The target was the conjugal transfer protein TrbM from Enterobacterales.

Target sequence: MNNKFLTALLMSILAFSSTYAVADDSDPSVINQSVDANDPCTVFLCMAGKVRGETPSECSGPNKTFFKIVKKKKGKFKPSQTFDARKAFLGNCPSADPKEVSKILSKFGKVR

Starting minibinder sequence: MSEEQRRLKQRARQYILFFRRYAKRLGRKEAIPLFRSFFKSAARMLRANGLDEEADELEEFMAEA

A model of the two together, with the target as the first chain:
């Protein structure tokens, strides 16, 4: 019976999970649970990937953190102030290469 | 093991997982310079907190990357 074998294999599959699903051996939910989506270094790494067209599912939260940084005055979006706030946030990660930060801000620093 | 030590080990593991994904999808030439300072910082923090074996493992991973 397919379902019964899958259920019994799920009990063995604690070992079967070690057989490396097509994704890497990390569970995306474990990464998301362990990832501090507000950590500037995690946001930097995710946004550096986004510049290059790489948006893994574990970066959904960190990418949201970056784009939630918005400056407004009287309801009007302020692109230059938003850029500066995003720059300051990424600057809180000492390991972030300034050239990579500049690439991120060039593409996404003024985008709502 | 202290909470700080657990946090540092988890951070190093997260950096390894991000690197492997980016190296696979973007190529190693693109991924290596992006992560080099992150691995150096993580190894330094591990060693400063008494996790010498973990720091050695991370430095060995960097050398093979």
């Amino acid at each position: 019976m397919n379902n019964k074998f899958l259920t019994a294999l799920l009990m063995s599959i604690l070992a079967f999970s070690s057989t490396y699903a097509v994704a890497d051996d990390s569970d995306p939910s474990v990464i998301n649970q362990s990832v501090d989506a507000n950590d500037p270094c995690t946001v930097f790494l995710c946004m550096a990937g986004k510049v290059r067209g790489e948006t893994p599912s574990e970066c959904s939260g960190p990418n949201k953190t970056f784009f939630k940084i918005v400056k407004k005055k009287k309801g009007k979006f302020k692109p230059s102030q938003t850029f500066d706030a995003r720059k300051a946030f990424l600057g809180n990660c000492p390991s972030a290469d300034p050239k990579e930060v500049s690439k991120i801000l060039s593409k996404f620093g003024k985008v709502r | 093991m202290s909470e700080e030590q657990r946090r540092l080990k988890q951070r190093a593991r997260q950096y390894i997982l991000f690197f492997r994904r980016y190296a696979k999808r973007l190529g190693r030439k693109e991924a290596i310079p992006l992560f080099r300072s992150f691995f150096k910082s993580a190894a330094r923090m591990l060693r400063a907190n008494g996790l010498d074996e973990e720091a050695d493992e991370l430095e060995e991973f960097m050398a093979e990357a």

All structures and binding outcomes described here were computed predictions, and none was tested by experiment.

## Mutant 1: position 22

Changing the binder's tyrosine 22 to tryptophan sharply reduced predicted binding relative to the starting design, which remained the lead. In helix 1, Tyr22 had hydrogen-bonded to the backbone of target Leu45. Tryptophan lost that bond and reached target Pro56 and Cys59, which lost their contacts with binder Arg21 and Phe18. The larger ring probably crowded its neighbours.

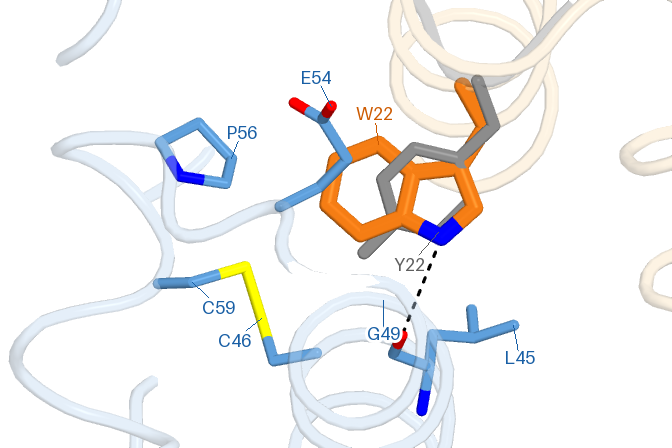
Tyrosine 22 (gray) to tryptophan (orange), with target residues including Leu45, Gly49, Pro56 and Cys59 in blue. The close-ups each come from a single predicted structure, whose polar contacts are dashed; the description keeps to bonds found in a majority of the models.

## Mutant 2: positions 10, 16 and 38

A mutant combining glutamine 10 to asparagine, isoleucine 16 to valine and phenylalanine 38 to isoleucine performed better in prediction and became the current lead. In helix 2, Ile38 kept the largely hydrophobic contact with target Phe44, Leu45, Cys93 and Ser95. Asn10 bonded to the backbone of target Ser34, while Val16 made no steady contact. The pose shifted, pairing binder Arg11 with target Asp36 and binder Tyr15 with target Asp39. No single substitution could be credited.

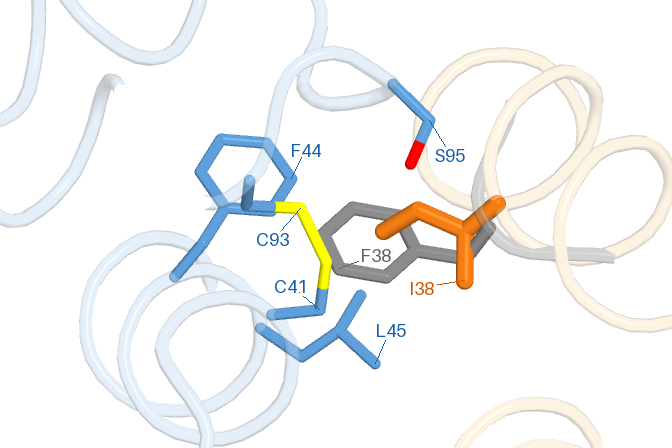
Phenylalanine 38 to isoleucine beside target Phe44, Leu45 and Cys93, with the old binder overlaid on the new pose.

## Mutant 3: positions 1, 6 and 58

With methionine 1 to tyrosine, arginine 6 to tryptophan and leucine 58 to tryptophan in place, the binder was expected to bind far worse than the current lead. None of these positions steadily touched the target before or after. The pose moved and binder Tyr15 left target Cys41, but the contacts explained little.

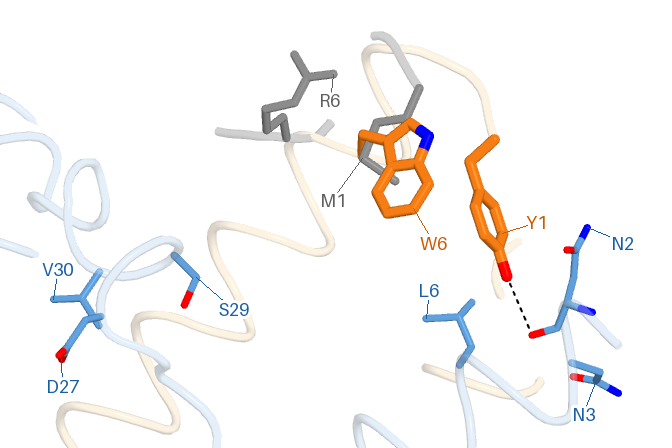
Arginine 6 to tryptophan and methionine 1 to tyrosine, with target Asn2, Leu6, Asp27 and Val30.

## Mutant 4: position 57

Changing glutamate 57 to serine did essentially nothing to predicted binding. Neither side chain engaged the target from this site in helix 3, so the charge appeared dispensable. The lead was unchanged.

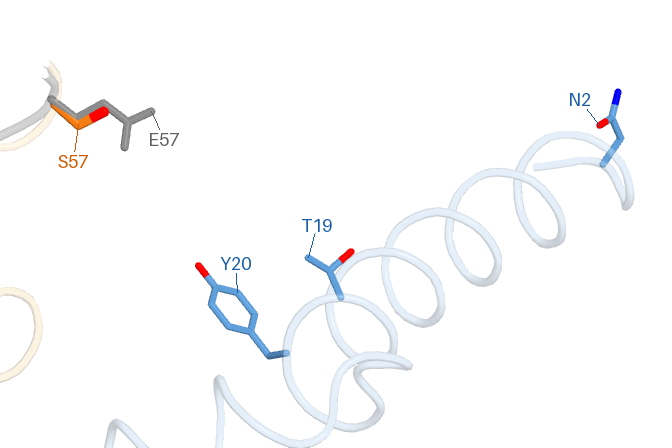
Glutamate 57 to serine, with target Asn2, Thr19 and Tyr20.

## Mutant 5: position 60

The glutamate 60 to arginine mutant was computed to be on par with the current lead and was not kept. This helix 3 position also lacked a target partner, which probably explained its tolerance of a reversed charge.

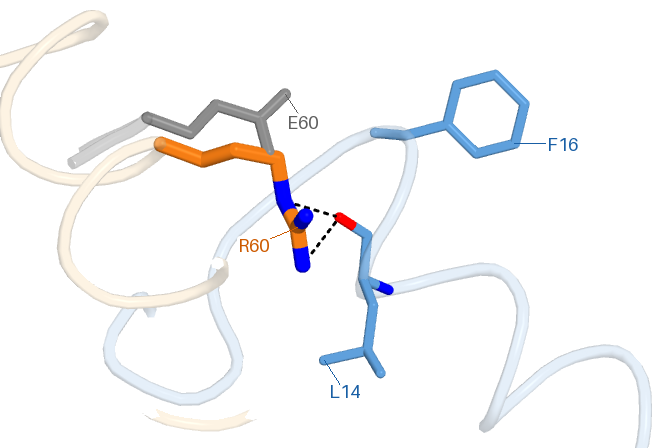
Glutamate 60 to arginine, with target Leu14 and Phe16.

## Mutant 6: position 35

With phenylalanine 35 changed to threonine, modelled binding was far weaker. The ring had rested against target Leu45 from helix 2, and the small, polar threonine scarcely reached it. Binder Arg11 also lost its salt bridges to target Asp36 and Asp39. Covering the leucine seemed to require a large nonpolar side chain.

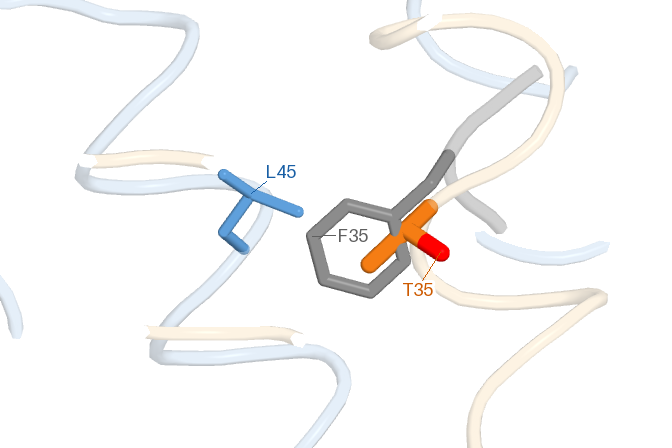
Phenylalanine 35 to threonine beside target Leu45.

## Mutant 7: position 6

Changing arginine 6 to leucine left predicted binding about the same, and the current lead stood. Neither residue held a target contact, suggesting that removal of this arginine had not itself caused the drop in mutant 3.

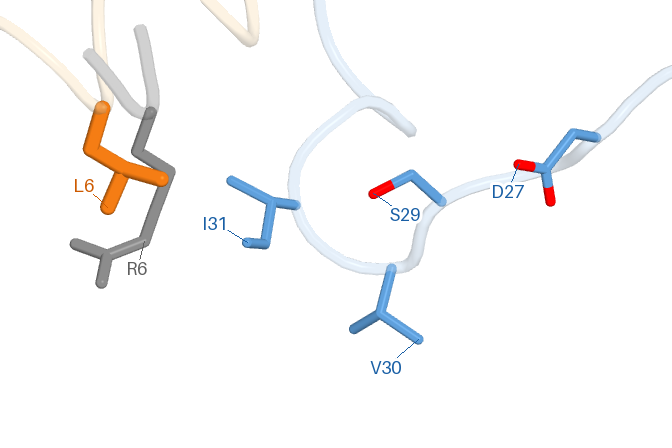
Arginine 6 to leucine, with target Asp27, Ser29, Val30 and Ile31.

## Mutant 8: positions 6, 25 and 58

Together, arginine 6 to aspartate, arginine 25 to isoleucine and leucine 58 to isoleucine performed far worse in prediction than the current lead. In a shifted pose, Ile25 touched target Glu54 and Pro56 but could not replace the salt bridge from Arg25 to that glutamate. This was a plausible cost, although the other two substitutions, both away from the interface, could have contributed.

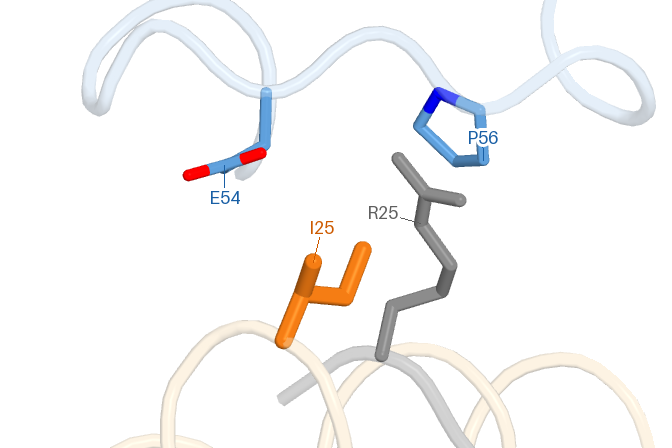
Arginine 25 to isoleucine beside target Glu54 and Pro56.

## Mutant 9: positions 14, 22 and 35

Carrying glutamine 14 to histidine, tyrosine 22 to glutamine and phenylalanine 35 to methionine, the binder was predicted to bind far worse. His14 lacked the glutamine's hydrogen bond to the backbone of target Gln33. Gln22 gave up both the bond to target Leu45 and the packing against target Gly49, whereas Met35 still reached the leucine. Loss of the tyrosine was a likely cause, but its effect was not isolated.

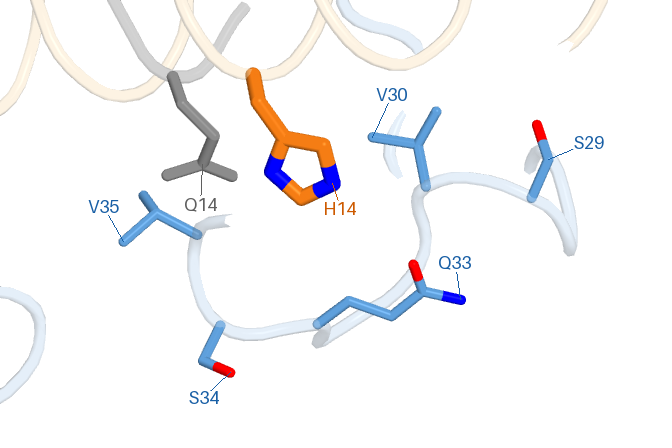
Glutamine 14 to histidine beside target Gln33, Ser34 and Val35.

## Mutant 10: position 58

Changing leucine 58 to aspartate greatly reduced computed binding. Neither residue contacted the target, though binder Tyr15 again lost target Cys41. Leu58 may have helped pack helix 3 against the rest of the binder, a role poorly suited to a charge. A need for leucine's particular shape would also fit mutants 3 and 8.

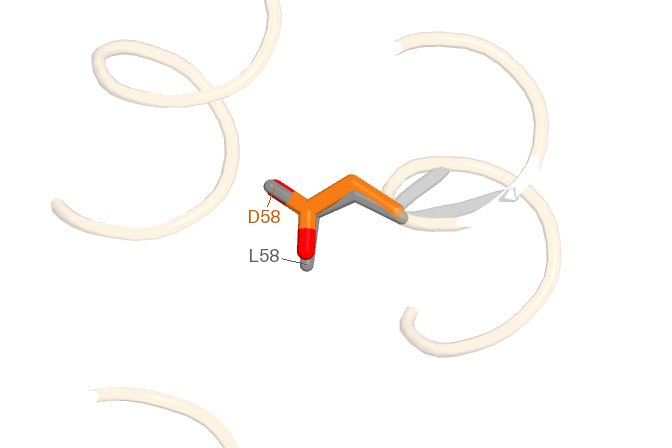
Leucine 58 to aspartate, with the old binder overlaid on the new pose and no target residue near enough to draw.

## Mutant 11: positions 14, 35 and 60

The mutant with glutamine 14 to asparagine, phenylalanine 35 to threonine and glutamate 60 to arginine fared worse in prediction than the current lead. The shorter Asn14 still touched target Val35 but lost the bond to target Gln33, and Thr35 again only grazed target Leu45. The earlier single mutants pointed to Thr35 rather than Arg60, though the contacts did not explain why this decline was milder than with Thr35 alone.

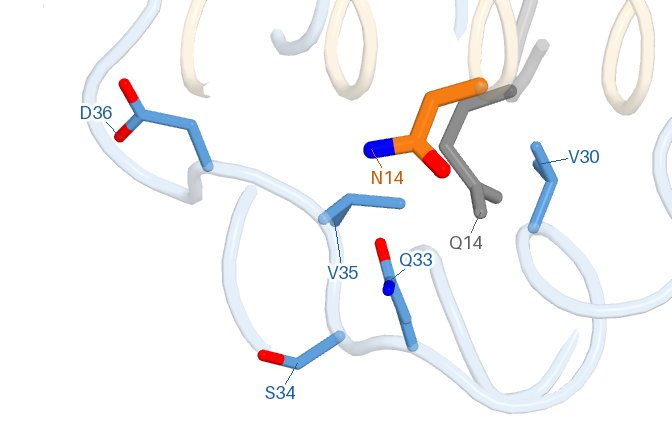
Glutamine 14 to asparagine beside target Gln33, Val35 and Asp36.

## Mutant 12: position 11

With arginine 11 changed to glutamine, the binder was expected to bind less well. From helix 1, Arg11 had formed salt bridges with target Asp36 and Asp39. The shorter, neutral glutamine made neither, suggesting that this acidic patch favored a long, positive side chain.

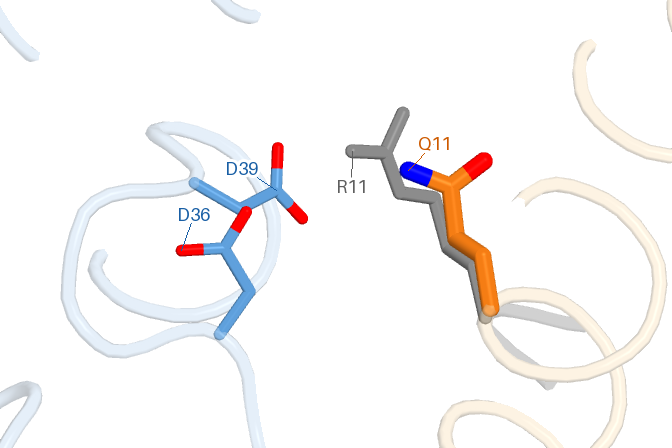
Arginine 11 to glutamine beside target Asp36 and Asp39.

## Mutant 13: positions 13, 21 and 38

Combining arginine 13 to phenylalanine, arginine 21 to methionine and isoleucine 38 to glutamate lowered predicted binding steeply. Phe13 settled against target Val30, and Met21 kept target Pro56 but lost the salt bridge to target Glu58. Glu38 lost target Cys93 and Ser95 and placed a carboxylate against target Phe44 and Leu45. Shielding that charge from water was probably costly, although the three effects could not be separated.

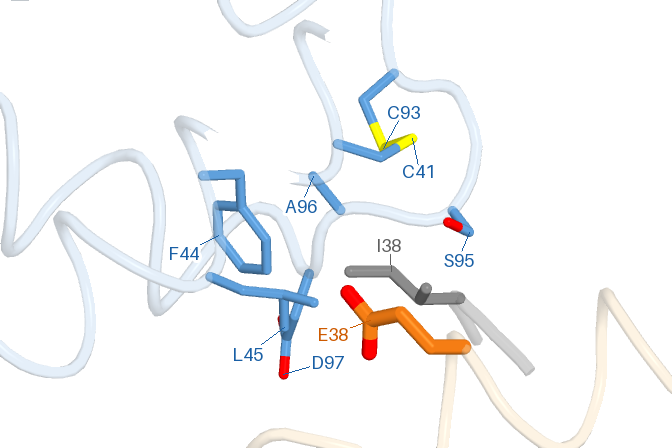
Isoleucine 38 to glutamate among target Phe44, Leu45, Cys93 and Ser95.

## Mutant 14: positions 22, 57 and 60

A mutant bearing tyrosine 22 to tryptophan, glutamate 57 to lysine and glutamate 60 to serine performed far below the current lead in the models. Positions 57 and 60 stayed clear of the target. This time Trp22 retained the backbone bond to target Leu45 and added target Glu54, Pro56 and Cys59. Bulk therefore fitted both tryptophan results better than a missing hydrogen bond did.

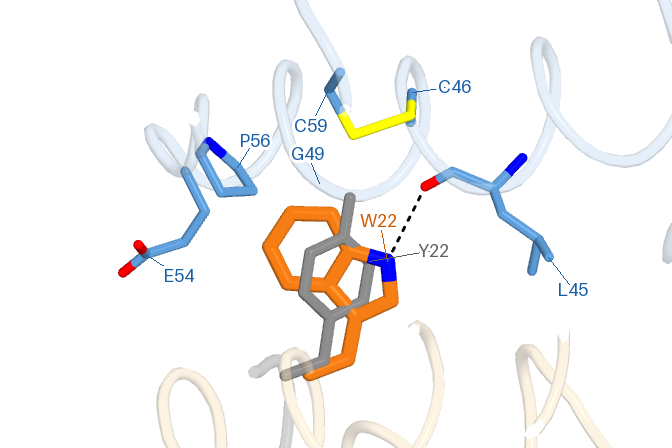
Tyrosine 22 to tryptophan among target Leu45, Gly49, Glu54, Pro56 and Cys59.

## Mutant 15: position 21

With arginine 21 changed to isoleucine, the binder was predicted to bind better, and it became the current lead. Ile21 exchanged the salt bridge to target Glu58 for packing against that residue and kept target Pro56. As the pose shifted, binder Gln14 gained hydrogen bonds to target Thr42 and the Asp36 backbone. The new fit apparently outweighed losses that included the bridge from binder Arg11 to target Asp36 and the bond from binder Tyr22 to target Leu45.

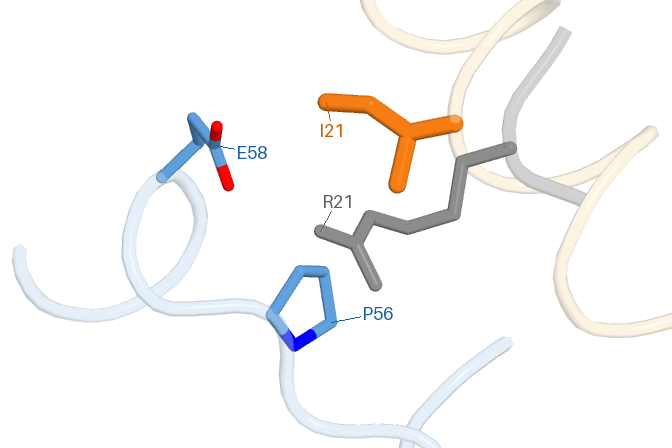
Arginine 21 to isoleucine beside target Pro56 and Glu58.

## Mutant 16: position 30

Changing glutamate 30 to serine made essentially no difference to modelled binding and was not carried forward. The pose shifted and the salt bridge from helix 2 to target Arg52 disappeared. That pair may have contributed little, as is common when water competes for both charges.

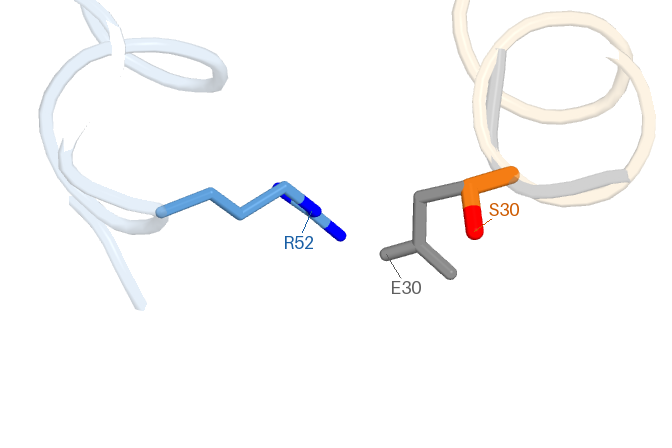
Glutamate 30 to serine beside target Arg52.

## Mutant 17: position 26

The leucine 26 to lysine mutant performed far worse in prediction than the current lead. Leu26 had lain against target Arg52 and Glu54, and lysine added a backbone hydrogen bond to the first and a salt bridge to the second. However, the pose moved and binder Tyr22 lost target Pro56 and Cys59. The new polar bonds apparently did not repay the disturbed packing.

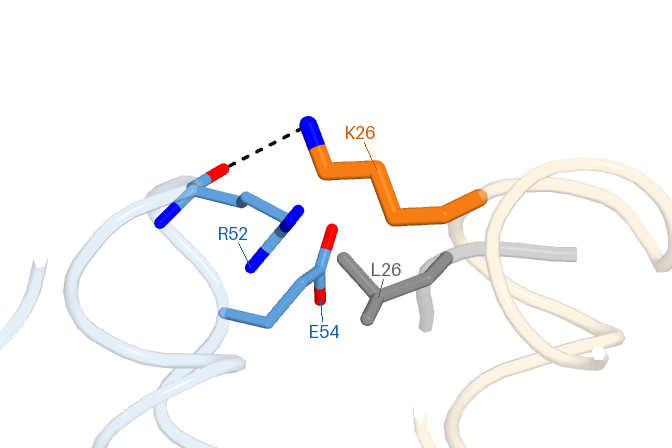
Leucine 26 to lysine beside target Arg52 and Glu54.

## Mutant 18: positions 21, 30 and 35

With isoleucine 21 to leucine, glutamate 30 to aspartate and phenylalanine 35 to valine in place, expected binding was far poorer. Leu21 lost target Glu58, Asp30 lost target Arg52, and Val35 hardly reached target Leu45. The shifted pose also broke the bond from binder Tyr15 to target Asp39. Shrinking position 35 echoed the threonine mutants, but could not be given sole blame.

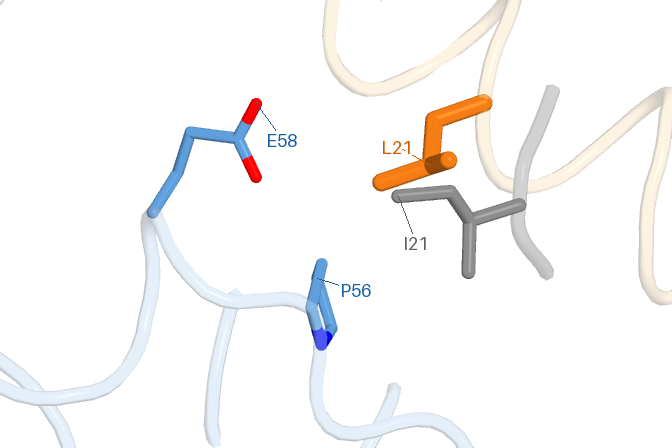
Isoleucine 21 to leucine beside target Pro56 and Glu58.

## What the predictions favored

The best design was mutant 15, which carried glutamine 10 to asparagine, isoleucine 16 to valine, arginine 21 to isoleucine and phenylalanine 38 to isoleucine. Its interface was modelled with confidence, and its predicted binding was far better than that of the starting design.

Final sequence: MSEEQRRLKNRARQYVLFFRIYAKRLGRKEAIPLFRSIFKSAARMLRANGLDEEADELEEFMAEA

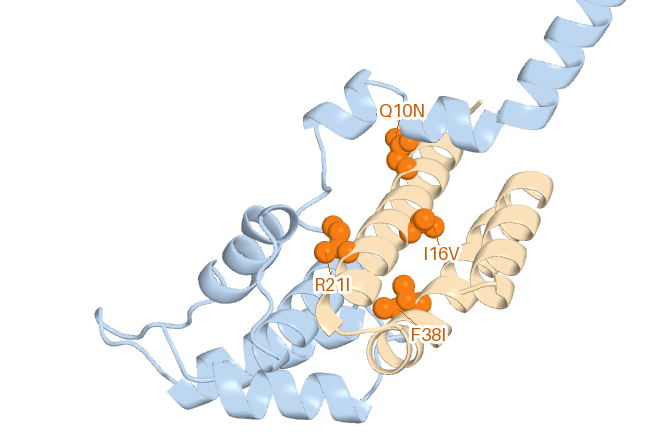
The final complex, with the target in pale blue, the binder in pale orange and the substituted side chains as orange spheres.

The predictions favored a nonpolar centre built from binder helices 1 and 2. A large Phe35 covered target Leu45, Ile38 met the patch around target Phe44 and Cys93, and Phe18, which was never varied, lay against target Cys46 and Cys59. Near target Pro56, the preferred binder residues were isoleucine at 21 and tyrosine at 22, with leucine at 26 against target Arg52 and Glu54.

Polar groups flanked this centre. The models favored a positive Arg11 near target Asp39 and, less certainly, Arg25 opposite target Glu54, while binder Gln14 and Tyr15 supplied hydrogen bonds. Binder positions 6, 30, 57 and 60 each tolerated the single substitution tried. The changes to avoid were tryptophan at 22, a small residue at 35, lysine at 26 and probably a charge at 38. Binder Leu58 was best retained, even though it made no steady contact with TrbM.